# Designing a nanobody against a DUF1871 protein

A tyrosine sits amid leucines and charged side chains on a helical face of the target, a DUF1871 domain-containing protein from Planctomycetaceae. The binder is a nanobody, numbered sequentially along its chain. Nothing is measured in a lab: all structures and outcomes are computed predictions.

Target: MKLNIENRKYEFVLRSLHERWDPIGIYSEDAPYDEYARYASGVIKLLELGSQVNEIYDYLFSVETLSIGLKGDPKRTLEFAEWIKDSYSDEFK

Starting nanobody: QVQLQESGGGLVQPGGSLRLSCTASESVIRIYLMGWYRQISGKERELVARIFTGSGRPDYSDSVKGRFTITRDNTKNTVYLQMNSLKRGDTAVYYCNALVETPDEIELIWGQGTQVTVSS

Predicted starting complex, target first:
């Protein structure tokens, strides 16, 4: 149903942010998925708009540098943006 | 809640210029990006231009590159679209959008749209 698929989309992106991006370096298998939770909706909204990799990258880099306050890692963040765009499309196609 | 105020649309002759503006309300914690989309009658809404708060880097669709310029005024939460060398094919409703952070969530919000008509 709509609510079920939207929960699955949220959980997929939430897990991906923690397991594959994790710019703070806090992920462990037993850790809750709460550190990046507020940013997952932004990723989903950009993906649902058909946004390009560079748009997803620029959002995540803004989160990394402005919201979280890190110096930023352009290579890691671009690689994740590429990965999440492909993987989200494959998962919810 | 966060709202976008658009202005600057209207009727212009081919080759003319218009400047659109879009201002986000003061209630936003953070704006991640602002952009302009347009809907040409009978077609889907398409990206025109966007600008990112972090880098300040503009991005344009191929159809407007070299003719349109997006700029941002950080002090007013405002983005502008300078549209030069307008063509009949630019006739559309132009929508501002923004990806914004509120205390509860990150939202993609849209303006109500402003009509741009290029006609002699």

Each round mutates the baseline, the best design so far.

## Round 1: L99V

Q: L99, in the binder's CDR3, rests against target G42, L46 and Y59. Is L99V expected to keep, gain or lose binding?

A: It is predicted to lose heavily, with no reliable docking. Valine is probably too short to fill this hydrophobic patch.

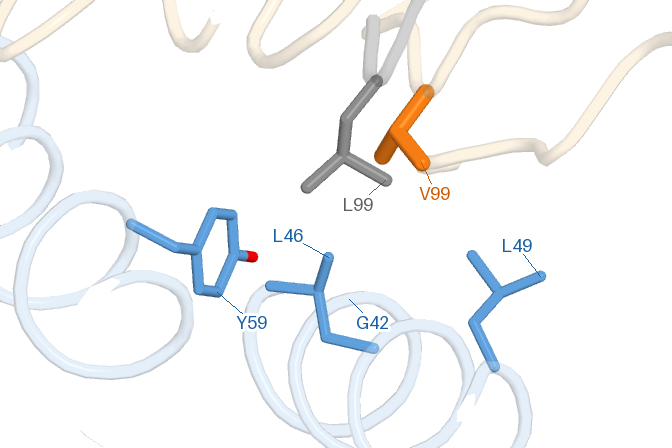
L99V near target G42, L46, L49 and Y59, with the old side chain gray, the new orange and the target blue. Only one of the repeated predictions is pictured each time, with dashes for its possible hydrogen bonds; the text follows the consensus of the predictions, so the two can differ.

## Round 2: N97S

Q: CDR3's N97 makes no lasting target contact. How does N97S stack up against the baseline on predicted binding?

A: Roughly level. Serine stays out of contact too, which likely explains the tolerance.

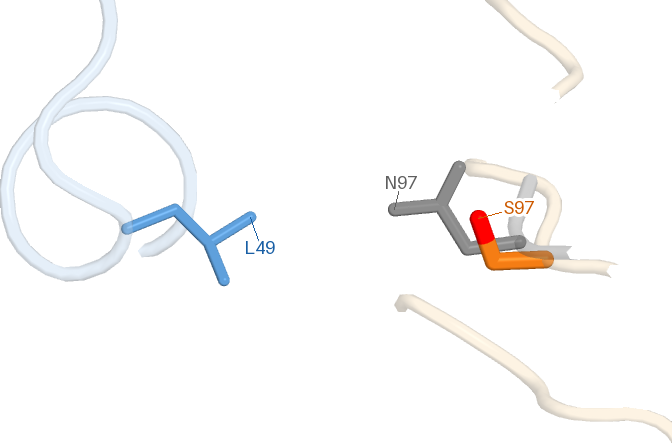
N97S near target L49.

## Round 3: E107L

Q: CDR3's E107 grazes target K45. Does predicted binding rise after E107L?

A: No, it stays flat. Leucine also only grazes K45, so the glutamate's charge apparently adds little. Binder Y37 gains contact with target L49.

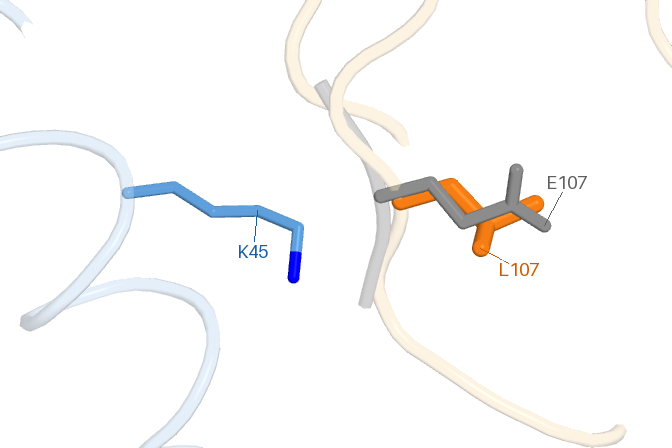
E107L beside target K45.

## Round 4: L108W

Q: CDR3's L108 lies against target K45 and L49. Should L108W keep, gain or lose binding?

A: A large loss is predicted, and no convincing complex forms. Tryptophan is probably too bulky here.

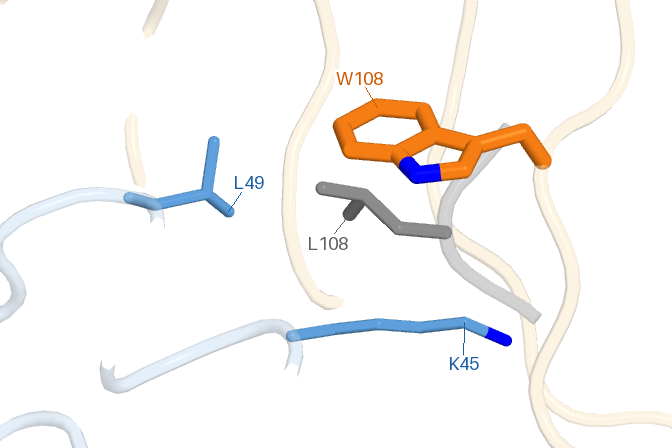
L108W beside target K45 and L49.

## Round 5: R30L and L99A

Q: CDR1's R30 touches target L66 and hydrogen-bonds to S67, while L99 covers target G42, L46 and Y59. How does R30L with L99A compare on predicted binding?

A: Far behind, without a dependable placement. Round 1 suggests that shortening L99 could suffice, leaving R30L's effect unknown.

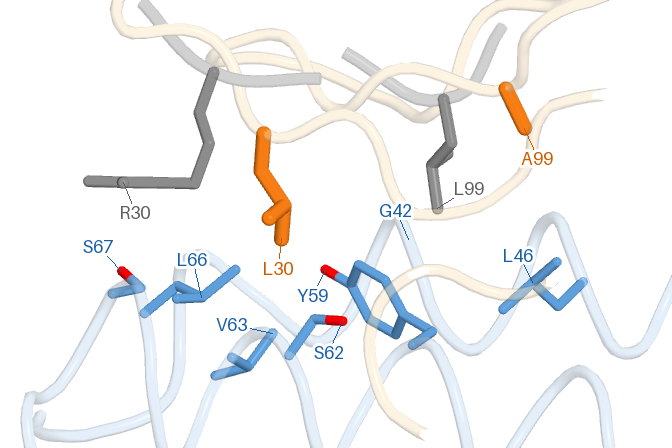
R30L and L99A near target G42, L46, Y59, L66 and S67.

## Round 6: S55G

Q: CDR2's S55 brushes target D58. Does modelled binding rise after S55G?

A: No, it holds steady. The faint contact disappears and seems dispensable in this baseline. Binder Y37 again meets target L49.

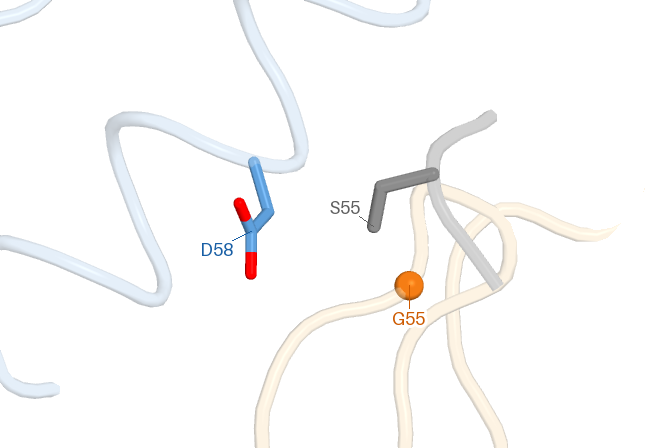
S55G near target D58.

## Round 7: I106W

Q: CDR3's I106 nestles against target Y39 and Y59, with a backbone hydrogen bond to S41. Is I106W expected to keep, gain or lose binding?

A: It is expected to lose badly, and its docking is uncertain. The indole ring likely cannot fit beside the tyrosines.

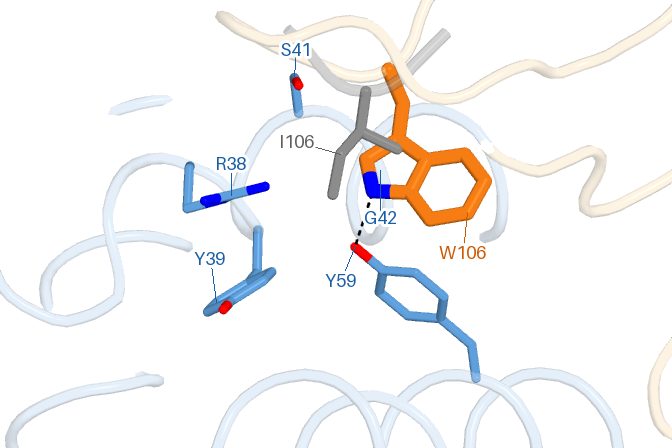
I106W near target Y39, S41 and Y59.

## Round 8: G54R and R57S

Q: In CDR2, G54 skims target S62 and R57 forms a salt bridge with target D58. How does G54R with R57S stack up on predicted binding?

A: Ahead, and it becomes the baseline. R54 takes over the D58 bridge and reaches target F61, while S57 lacks stable contact. Binder S55 now hydrogen-bonds to D58, and binder Y37 and I106 meet target L49 and G42, respectively. Arginine may be better placed at 54, though neither mutation is tested alone.

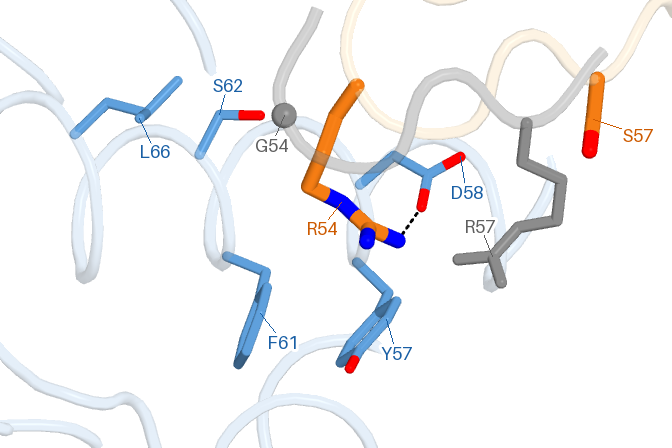
G54R and R57S near target D58, F61 and S62.

## Round 9: E107D

Q: Binder E107 lies just within reach of target K45. Does computed binding rise after E107D?

A: Yes, and E107D is carried forward. D107 forms a salt bridge with K45, while binder I106 loses target G42. The shorter side chain may fit better, but contacts alone cannot establish the cause.

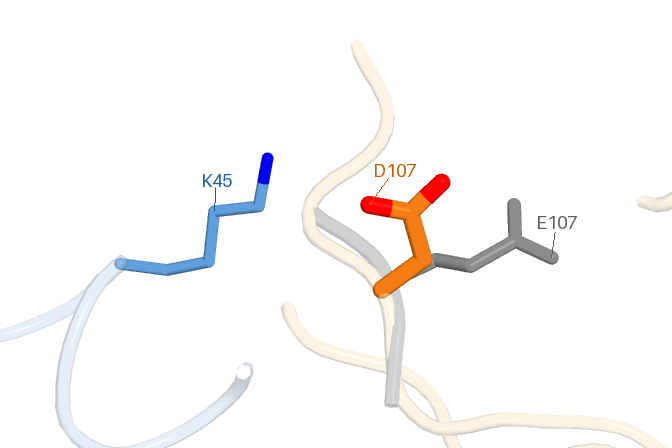
E107D beside target K45.

## Round 10: F52T

Q: CDR2's F52 now leans on target L46 and E55. Should F52T keep, gain or lose binding?

A: A large gain is predicted, making this the baseline. T52 touches target E55 and D58 and hydrogen-bonds to D58. Binder L33 reaches E55, and binder R50 hydrogen-bonds to the target backbone at L49 and G50. A small hydroxyl-bearing residue plausibly suits this acidic patch and lets its neighbors approach.

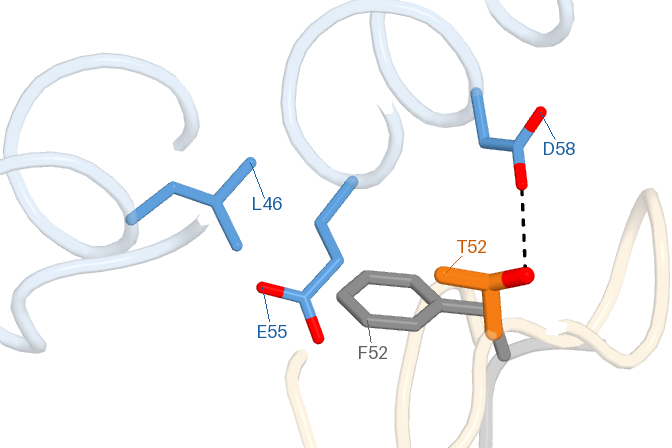
F52T near target L46, E55 and D58.

## Round 11: L33Y and R54D

Q: CDR1's L33 touches target E55, and binder R54 lies along target D58 and F61. How does L33Y with R54D compare on predicted binding?

A: Far behind. The nanobody shifts, Y33 merely grazes target D58, S62 and L66, and D54 disengages. Binder Y32 leaves target Y59 and S62 for L66 and S67. Crowding at 33 or repulsion between D54 and target D58 could be responsible.

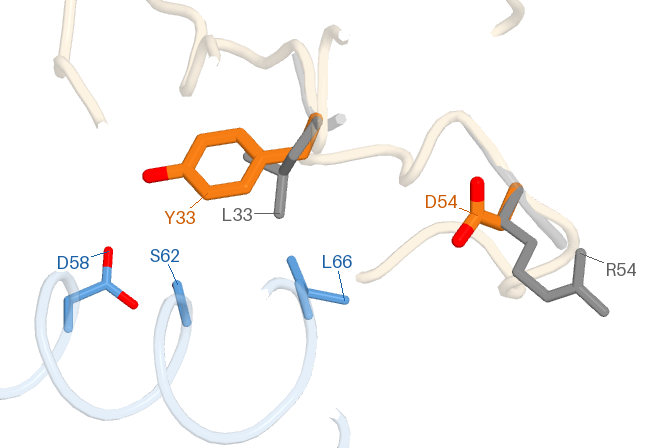
L33Y and R54D near target D58, S62 and L66, with the old binder overlaid on the new pose.

## Round 12: D107T

Q: Binder D107 pairs with target K45. Does predicted binding rise after D107T?

A: No, it stays flat, although T107 makes no persistent contact. The salt bridge therefore seems optional, and an unlikely sole explanation for round 9.

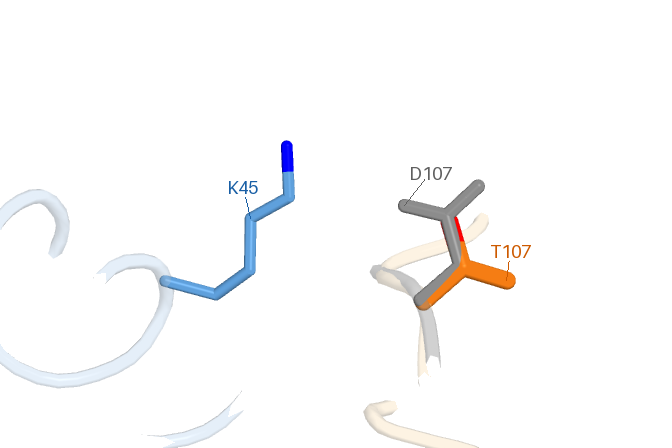
D107T near target K45.

## Round 13: Y32L and L33H

Q: In CDR1, Y32 covers target Y59, S62 and V63, and L33 meets target E55. Is Y32L with L33H expected to keep, gain or lose binding?

A: A steep loss is expected. The binder repositions, with both new residues against target L66 and H33 hydrogen-bonded to target S62. Binder R30 loses L66, and R50 its bond to target L49. Either losing the ring at 32 or adding one at 33 may unseat the loop.

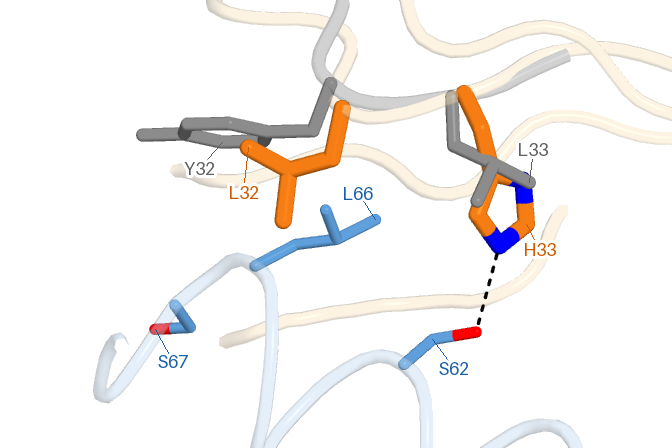
Y32L and L33H near target S62, L66 and S67, with the old binder overlaid on the new pose.

## Round 14: Y32I and T52R

Q: Binder Y32 rests on target Y59, S62 and V63, and T52 hydrogen-bonds to target D58. How does Y32I with T52R stack up on predicted binding?

A: Far behind, with no trustworthy docking. Isoleucine may cover too little, or arginine may be too long despite its complementary charge. The effects cannot be separated.

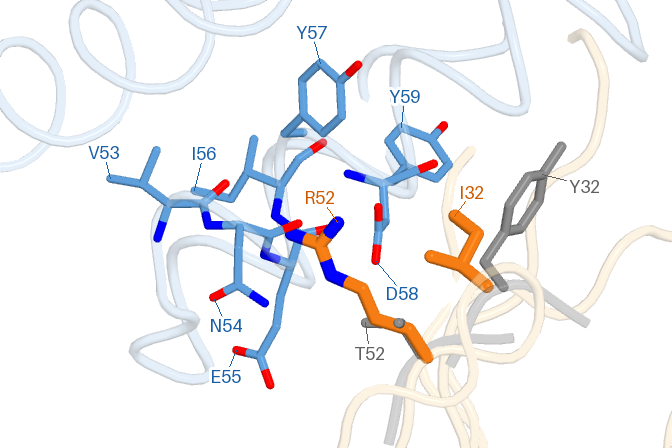
Y32I and T52R near target E55, D58 and Y59, with the variant overlaid on the earlier pose.

## Round 15: R30S and E101D

Q: Binder R30 touches target L66 and hydrogen-bonds to S67, while CDR3's E101 lies against target R38 in a salt bridge. Does modelled binding rise after R30S with E101D?

A: No, it falls. S30 loses contact, and D101 keeps the bridge but not the packing. Binder P103's backbone bond to R38 and D107's bridge to target K45 also vanish. Lost reach at either position could explain the decline.

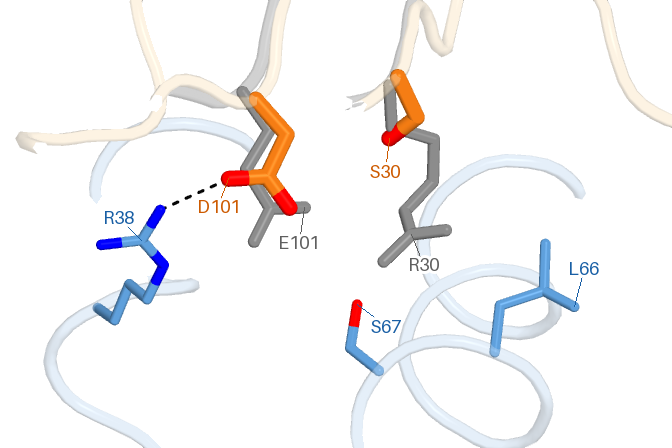
R30S and E101D near target R38, L66 and S67.

## Round 16: I106T

Q: Binder I106 contacts target Y39 and Y59, and its backbone bonds to S41. Should I106T keep, gain or lose binding?

A: It is predicted to lose. T106 retains the backbone bond, touches target G42 and Y59 and hydrogen-bonds to Y59, but leaves Y39. Binder E101 also stops resting against target R38. The new bond apparently cannot replace isoleucine's hydrophobic fit.

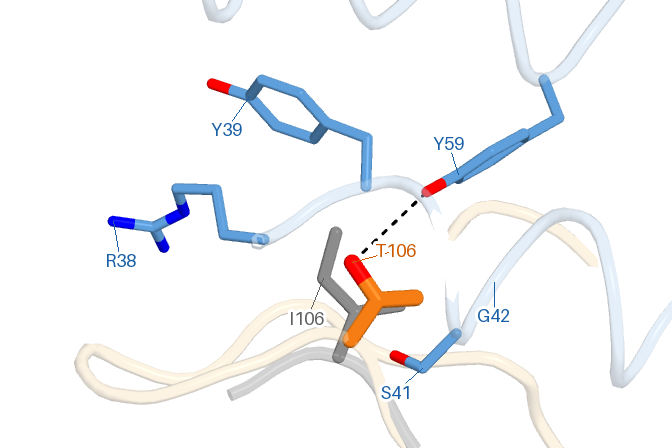
I106T near target Y39, S41, G42 and Y59.

## Round 17: D107N

Q: Binder D107 forms a salt bridge with target K45. How does D107N compare on predicted binding?

A: Roughly level. Asparagine only brushes K45, again suggesting that charge is unnecessary here.

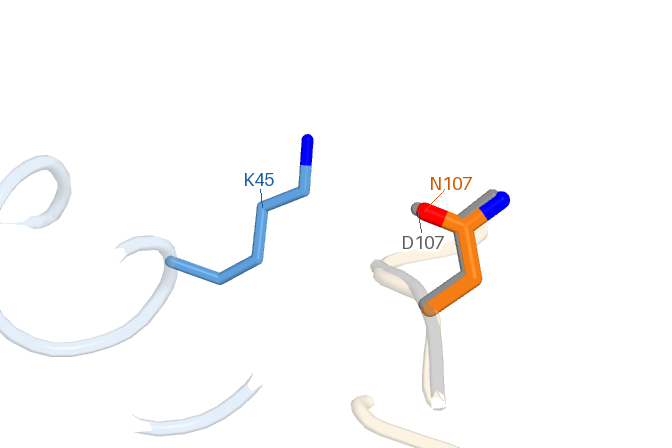
D107N beside target K45.

## What this target wants

The best design comes from round 10 and carries F52T, G54R, R57S and E107D. It is predicted to bind far better than the start, with a confidently modelled interface.

Final nanobody: QVQLQESGGGLVQPGGSLRLSCTASESVIRIYLMGWYRQISGKERELVARITTRSGSPDYSDSVKGRFTITRDNTKNTVYLQMNSLKRGDTAVYYCNALVETPDEIDLIWGQGTQVTVSS

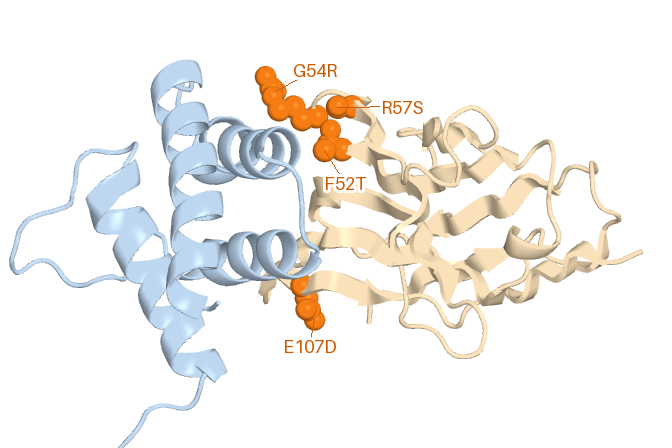
The final complex, with the target pale blue, the binder pale orange and the mutated side chains as orange spheres.

The predictions favor medium-sized aliphatic residues in CDR3: L99 against target G42, L46 and Y59, I106 against target Y39 and Y59, and L108 against target K45 and L49. They disfavor shrinking 99, threonine at 106, and tryptophan at 106 or 108.

Around target E55 and D58, they favor polar and basic CDR2 residues: a small hydrogen-bonding T52, R50 paired with E55, and R54 (introduced with S57) along D58 and F61. Binder R30, Y32, L33 and E101 also look worth keeping, although they are only mutated in pairs. Rings at 33, an acid at 54 and arginine at 52 are suspect on similarly shared evidence.

Binder positions 97 and 55 tolerate smaller residues in the starting design. At 107, the predictions favor a short side chain, whether aspartate, threonine or asparagine, with no need for a salt bridge.